Interviewer: The target is an ABM domain-containing protein from Edwardsiella, and the stretch shown may be one domain of it: MSEVRIVATLVASAGQQEAVRHAALQLVEPSRAEAGNVRYDLHQEEGQAATLVFFEIWQSPQALTQHEKSAHFAAFLQAIEGRCASVEITRLRQIA
The binder is an antibody Fv, with heavy chain HC and light chain LC, and it starts as: VH: QVQLVQSGAEVKKPGASVKVSCKASGYTSNGYAISWVRQAPGQGLEWMGWILPIFSVTNYAQKLQGRVTMTTDTSTSTAYMELRSLRSDDTAVYYCARRNFFSIKQDGLWGRGTLVTVSS VL: DIQMTQSPSSVSASVGDRVTITCRASQGISNRLAWYQQKPGKAPKLLIYAGSSLQSGVPSRFSGSGSGTDFTLTISSLQPEDFATYYCQQYGSPSLTFGGGTKVEIK

Co-folded model of the target and the binder:
């Protein structure tokens, strides 16, 4: 089993919180519909309205690659371009 | 303090390929794209494409679709641009430039350029 | 790809002159426009991003204005070091097309 586990954290720039949140929400349902998606959950950090966190599990590295090449991911990138203070991607290995 | 260091000048024959490298000396991650721009002698700037390494997403100029490939090697912080089926009008200086994809603020970081000459 | 029409193609001017350069996009690009300066044998230097935001270290005699399709770079009082070629670049679409350039020459 070569599942890929990701935590992605987006911090919206000042004044861009709603635009980034909207784009992130639009990404969820199409991502969950991908055959290779195991988990795709969007969170807002408590007390930090500008900070969004995705929890993602993909069946394989190839499944993640297909997600990153998808039309809905391209639309997401276009919608958030220039609107984030930071974007962090953490790839995880499950150990418990 | 970050620099983009490009590979050296190349001379190629028509029909060959060229692969130009662009190494970031220093920290370059988390949403920076590498854009490739060329300039033929006496001509303006022509955007060729960009790669966003965090997601390995590419976008190529329509004119160059099918002839260009952009890749990265994250272990060496190096971006590559390969142009195939070279013609004499591909003679140009090839620049790499860093772009903060996610921020509205841009840092304006460019390599010094790589001269590629295509002649028989 | 969005077409960028830059005018004039060249300007002959004296030190102290006001110089105005325009770019017109074939489609709306919001404020997603950058201006670059290039001197012979050198890489382009970023002057303005987001239509009107001055890059750090760039003299205040440079200013940018416009949105949508019509954009202007203004040099309020031309200095000897400003003789160069200027380019606009749009980034309102995934394709980052340049204008044709404007050469500012000493009169």
Where on the target does this antibody sit?

Designer: On a patch built from helix, loop and strand. Target residues E68, F73, L77, Q78 and I80 lie in helices, E81, G82, R83 and C84 in loops, and A85, V87 and I89 in strands. Residues are numbered sequentially along each chain shown. In CDR-H2, HC F55 rests against target E68, F73, L77 and I89, with HC I54 on I89 and HC V57 on L77. In CDR-H3, HC F102 covers target I80 and V87, HC F101 touches L77 and E81, and HC R99 forms a salt bridge with E81. The backbone of HC F101, F102 and I104 hydrogen-bonds to the target's loop backbone. In CDR-L1, LC R32 sits near target R83, a like charge. Structures and outcomes alike are computed, not measured, so every effect on binding is a forecast from models.

Interviewer: Start with the light chain. The first candidate carries LC Y91K/P94L, both in CDR-L3. What happens?

Designer: It ranks better than the starting antibody and becomes the working design. Before the change, Y91 only grazes target E81 and P94 only grazes Q78. K91 still touches E81 lightly, while L94 now rests firmly against Q78. A positive lysine near an acidic glutamate is a plausible help, but the two replacements arrive together, so neither earns the credit yet.

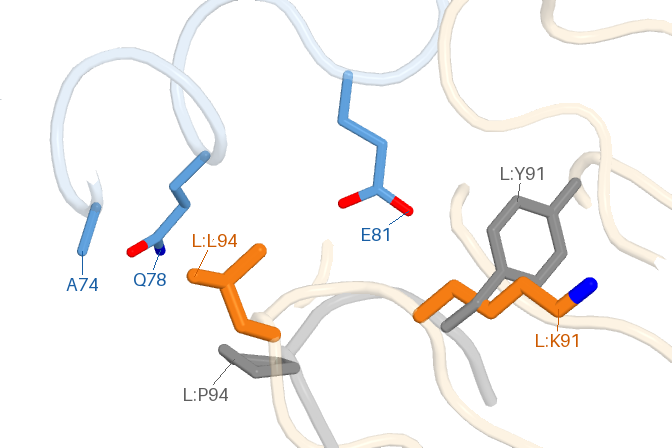
LC Y91K/P94L near target A74, Q78 and E81, with the old side chains in gray, the new ones in orange and the target's residues in blue. These views use one predicted model apiece and draw its polar contacts as dashes; some don't hold up in repeat predictions, and the text doesn't count them.

Interviewer: Now CDR-H3, with HC F101W/S103D on the working design.

Designer: Predicted binding is essentially unchanged, so the working design stays as it is. F101 lies on target L77 and E81, and its backbone bonds to that of G82. W101 keeps all of this and adds a side-chain hydrogen bond to the backbone of L77. D103, like S103, has only slight contact with G82 and C84. The extra bond brings no predicted gain, perhaps because one large aromatic ring simply replaces another, though the pair can't be separated.

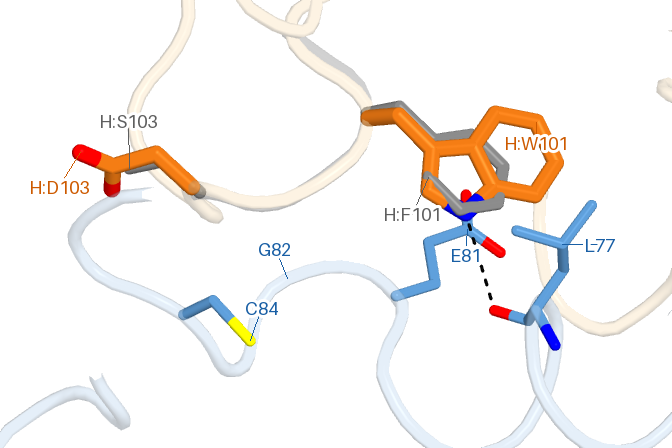
HC F101W/S103D beside target L77, E81, G82 and C84.

Interviewer: In CDR-H2, take HC F55A. What does F55 do, and what does alanine do instead?

Designer: This candidate is predicted to bind far more weakly, and it is not carried forward. In the working design, F55 fills a greasy area formed by target F73, L77 and I89. A55 keeps contact with F73 alone. The likely reason is size: alanine is too small to cover the hydrophobic surface that the phenyl ring covers. A new backbone hydrogen bond from LC G92 to target Q78 doesn't make up for it in the prediction.

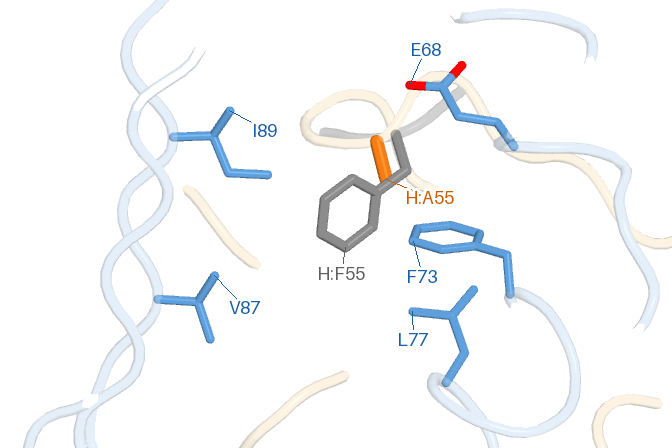
HC F55A facing target E68, F73, L77, V87 and I89.

Interviewer: The next candidate spans both chains: HC N30T in CDR-H1 and LC S93L in CDR-L3.

Designer: It ranks worse, so the working design keeps N30 and S93. Both positions are at the edge of the contact. N30 lightly touches target E88, whereas T30 lightly touches V87. S93 brushes Q78, and L93 brushes both Q78 and E81. A greasy leucine beside polar and charged residues is a poor match on paper, but this pair alone can't show which replacement matters.

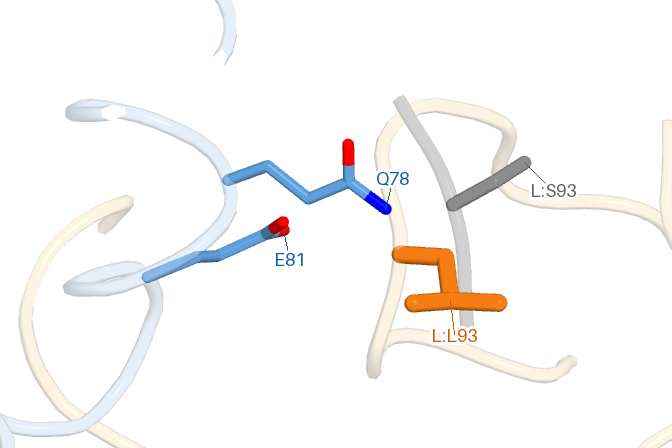
LC S93L, one of the two replacements in this candidate, near target Q78 and E81.

Interviewer: Another two-chain candidate: HC L52D in CDR-H2 with LC R32I in CDR-L1.

Designer: The pair is computed to be strongly unfavorable, and the working design is retained. L52 sits on target L77. R32 makes a salt bridge with target E81 and a side-chain hydrogen bond to its backbone, despite having R83 close by. The model finds no reliable placement for the variant, so its new contacts can't be read. D52 would put a charge where a greasy residue met L77, and I32 can't replace arginine's charge. Either loss could weaken binding, and nothing here divides the blame.

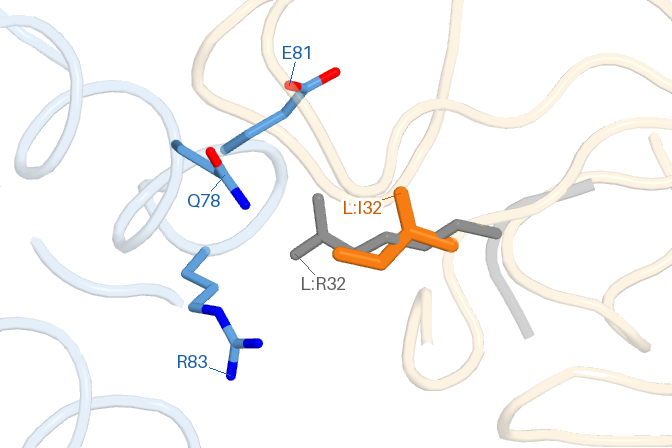
LC R32I, one of the two replacements in this candidate, with target Q78, E81 and R83.

Interviewer: Consider LC S93L again, this time by itself.

Designer: Alone, it is still expected to reduce affinity, and S93 remains. The leucine actually makes firmer contact with target Q78 than the serine did. More contact is therefore not automatically better; a likely reason is that a hydrophobic side chain gains little from a polar glutamine. This also shows that S93L is enough to lower the ranking without N30T, whose own effect stays unknown.

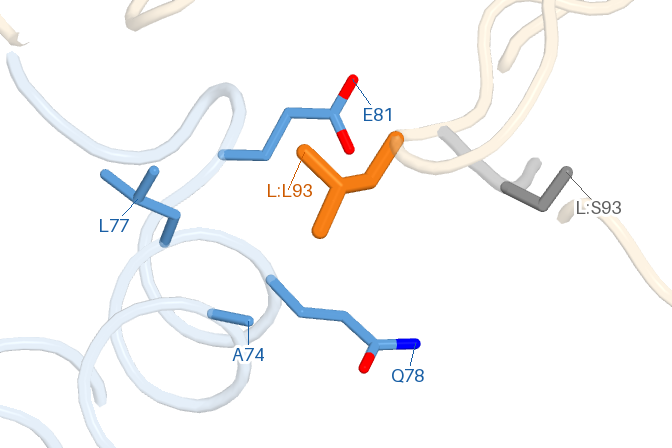
LC S93L near target A74, L77, Q78 and E81, with the old binder laid onto the new pose.

Interviewer: Back to CDR-H2, with HC V57D.

Designer: Predicted binding is much weaker, and V57 is kept. The valine lies against target E68, F73 and L77. With aspartate there, the model again offers no trustworthy placement, so D57 has no contacts to interpret. The chemistry suggests why: a negative charge suits neither the greasy F73 and L77 nor the acidic E68.

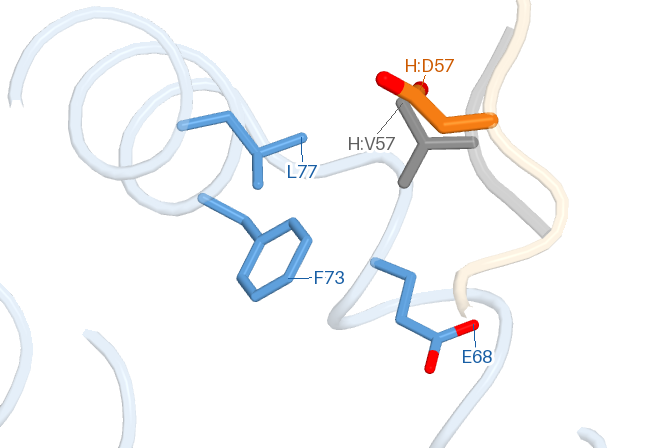
HC V57D with target E68, F73 and L77.

Interviewer: At LC position 94, the working design has leucine. What about LC L94Y?

Designer: It is predicted to bind about as tightly as before, so L94 stays for now. Both side chains rest on target Q78. Y94 adds a side-chain hydrogen bond to the backbone of A74, yet the ranking doesn't move. The contacts don't say why the added bond earns nothing.

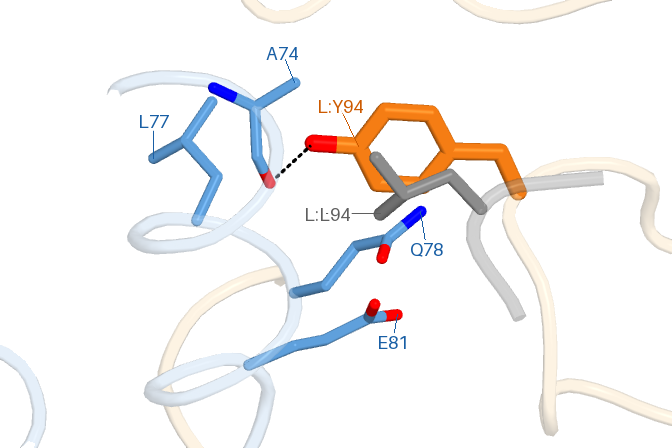
LC L94Y near target A74, L77, Q78 and E81.

Interviewer: Now a subtle one in CDR-H2, HC I54L.

Designer: No real change in affinity is expected, and I54 is kept. The isoleucine touches target V87 and I89, while L54 holds on to I89 only. The two side chains are equally greasy and similar in size, which probably explains why the swap is tolerated.

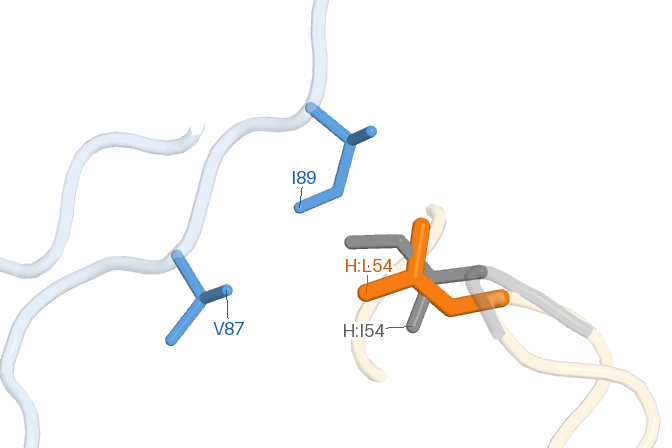
HC I54L against target V87 and I89.

Interviewer: And HC I104V, in CDR-H3?

Designer: The ranking is again level, and the working design doesn't change. I104 has only slight contact with target G82, and V104 has the same. Trimming a hydrophobic side chain that does so little there would be expected to cost little.

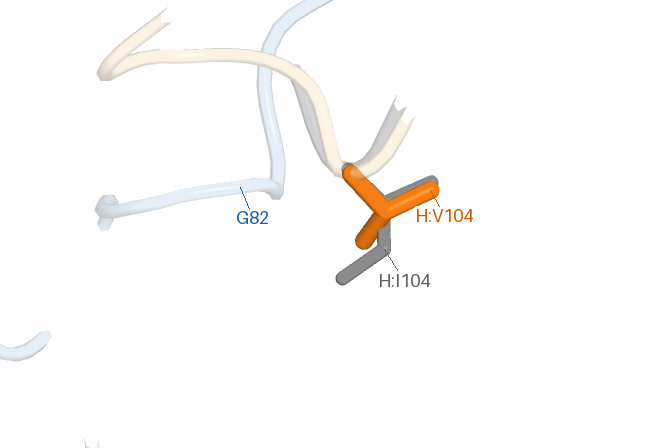
HC I104V beside target G82.

Interviewer: Take LC L94P, which restores the starting antibody's proline while keeping K91.

Designer: This candidate ranks better and becomes the working design. P94 touches target Q78 only lightly, where L94 rested on it, and HC I54 loses its contact with V87. On contacts alone that looks like a step back, so they don't explain the gain. It does clarify the first candidate: the working design now differs from the starting antibody only by LC Y91K, so the predicted benefit doesn't need P94L.

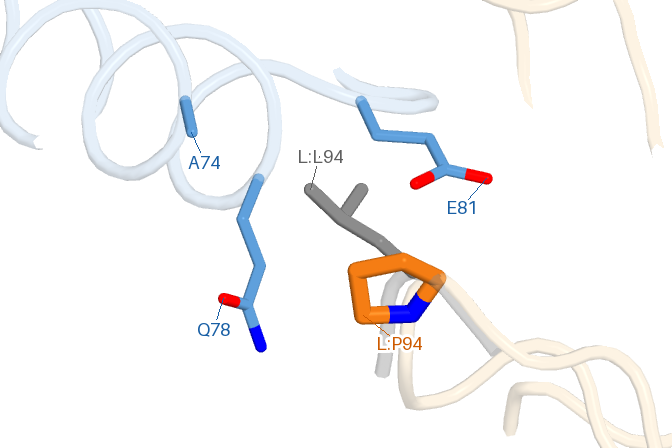
LC L94P near target A74, Q78 and E81.

Interviewer: Return to CDR-H3 with HC F102T.

Designer: It is expected to reduce affinity sharply, and F102 stays. The phenylalanine covers target I80 and V87, while its backbone bonds to G82, R83 and C84. T102 keeps only weak contact with G82, R83, C84 and V87, and those backbone bonds are gone. Some neighbors shift: HC F101 reaches I80, and HC I54 and F55 reach V87. That doesn't rescue the prediction, probably because threonine is too small and too polar to fill the greasy spot.

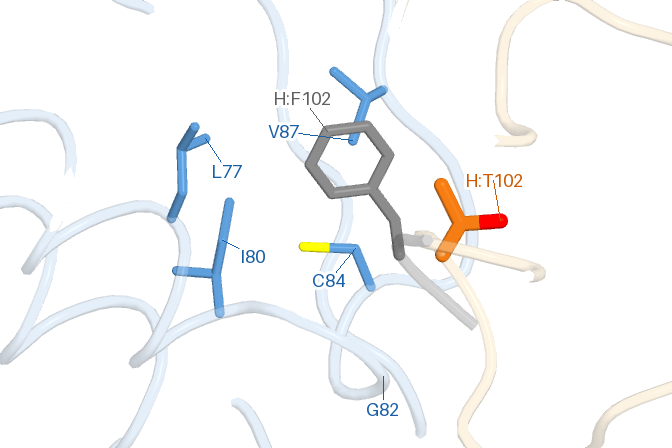
HC F102T with target L77, I80, G82, C84 and V87.

Interviewer: Next door is HC S103Q.

Designer: Predicted binding is stronger, and Q103 joins K91 in the working design. S103 does little more than brush target G82 and C84. Q103 rests on A85 and makes a side-chain hydrogen bond to its backbone. The longer polar side chain plausibly helps by reaching a partner that serine doesn't.

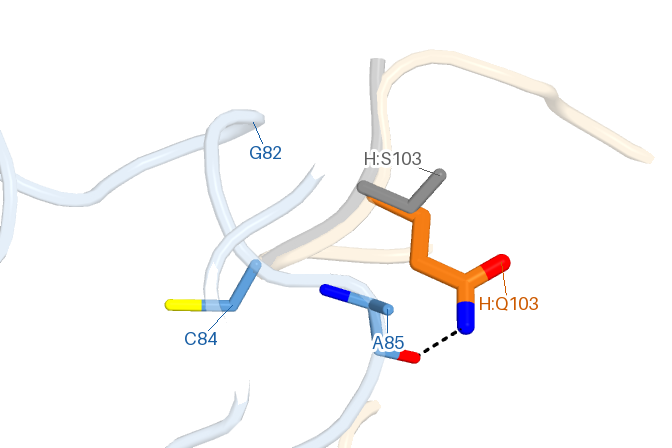
HC S103Q beside target G82, C84 and A85.

Interviewer: What if position 104 is made much larger, with HC I104Y?

Designer: It ranks about level with the working design, which keeps I104. Y104 gains a backbone hydrogen bond to target G82, where I104 had only slight contact. Elsewhere, LC R32 gains a salt bridge with E81, and the backbone of LC G92 bonds to Q78. Those additions look attractive, but they bring no predicted advantage, and the contacts don't explain why.

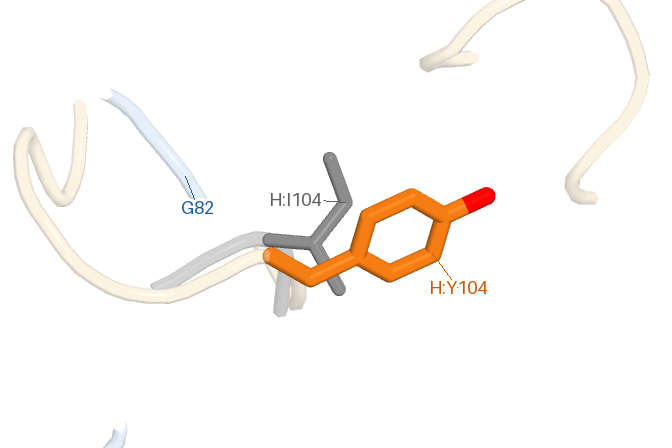
HC I104Y beside target G82.

Interviewer: Then HC F101Y, which adds a hydroxyl group to the ring.

Designer: Affinity is predicted to hold steady, and F101 remains. Y101 keeps the contacts with target L77 and E81 and the backbone bond to G82. Its side chain also hydrogen-bonds to the backbone of L77, and LC R32 gains a salt bridge with E81. The retained aromatic ring probably accounts for the tolerance.

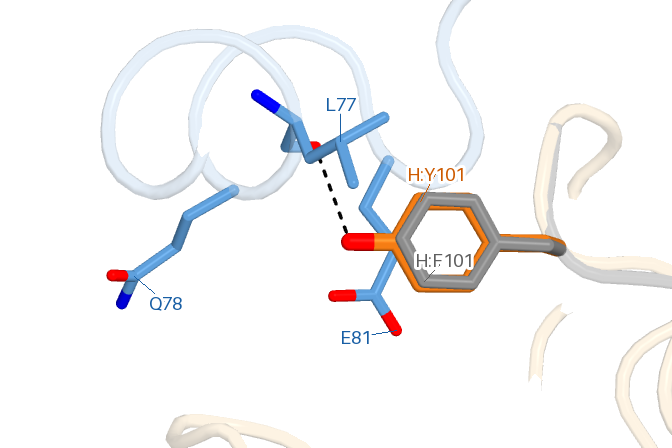
HC F101Y with target L77, Q78 and E81.

Interviewer: And a charge at position 102, HC F102E?

Designer: The replacement is computed to be highly unfavorable, so F102 is kept. Phenylalanine is again covering target I80 and V87, with its backbone bonded to the loop. The model can't place the glutamate variant reliably, so E102 has no contacts worth reading. A charged side chain is a likely mismatch for a spot lined by isoleucine and valine.

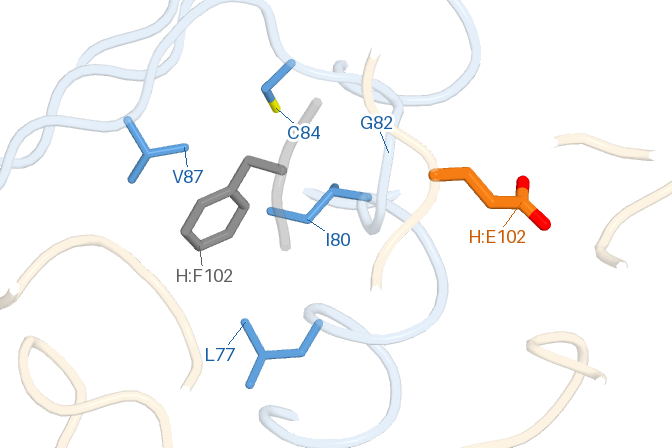
HC F102E, laid onto the earlier design's pose, with target L77, I80, G82, C84 and V87.

Interviewer: Try HC F102W/Q103V, a larger ring together with a greasy neighbor.

Designer: This one is predicted to bind more weakly, and the working design keeps F102 and Q103. W102 retains the contacts with target I80 and V87 and the loop's backbone bonds, and adds L77. V103 still touches A85 but gives up the side-chain hydrogen bond that Q103 makes. HC N30 gains a side-chain bond to the backbone of V87, and LC P94 sits more firmly on Q78. Losing Q103's polar contact is a plausible cost, though the tryptophan may contribute too.

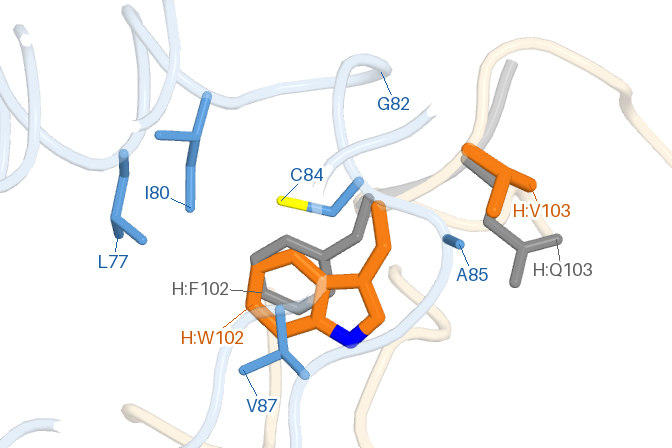
HC F102W/Q103V with target L77, I80, G82, C84, A85 and V87.

Interviewer: Which design comes out best overall?

Designer: The working design as it now stands: the starting antibody with LC Y91K and HC S103Q. It is predicted to bind far more tightly than the start, with a confidently modelled interface. Whether it binds in reality is unknown. Its sequences are: VH: QVQLVQSGAEVKKPGASVKVSCKASGYTSNGYAISWVRQAPGQGLEWMGWILPIFSVTNYAQKLQGRVTMTTDTSTSTAYMELRSLRSDDTAVYYCARRNFFQIKQDGLWGRGTLVTVSS VL: DIQMTQSPSSVSASVGDRVTITCRASQGISNRLAWYQQKPGKAPKLLIYAGSSLQSGVPSRFSGSGSGTDFTLTISSLQPEDFATYYCQQKGSPSLTFGGGTKVEIK

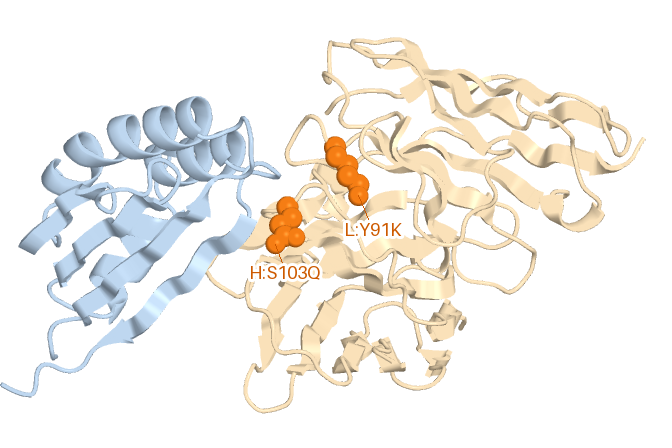
The whole final complex, with the target in pale blue, the binder in pale orange and the side chains that differ from the start as orange spheres.

Interviewer: So what does this target want from a binder?

Designer: The predictions favor a greasy core with polar contacts around it. HC F55 should stay large and hydrophobic to cover target F73, L77 and I89; alanine is too little. HC V57 faces much of the same surface, and aspartate there is strongly disfavored. HC I54 can be isoleucine or leucine.

HC F102 is the key residue over target I80 and V87. Threonine and glutamate both fare far worse, and tryptophan has no clean test because it came with Q103V. At HC 101, an aromatic residue looks sufficient: tyrosine holds level, as does tryptophan in its pairing with S103D. HC 104 tolerates valine, isoleucine and tyrosine.

Around that core, the predictions favor glutamine at HC 103, where it reaches the backbone of target A85, and lysine at LC 91, near acidic E81. They favor serine over leucine at LC 93, and proline over leucine at LC 94, where tyrosine does no better than leucine. Keeping HC L52 and LC R32 is prudent, since losing both together is very costly, but their separate shares are unknown. HC R99's salt bridge with E81 is also worth keeping, though no replacement tests it.

The things to avoid are acids facing the greasy patch, small side chains where a phenylalanine fills space, and the assumption that another contact or hydrogen bond must improve binding. Several candidates here gain one and are predicted to bind no better.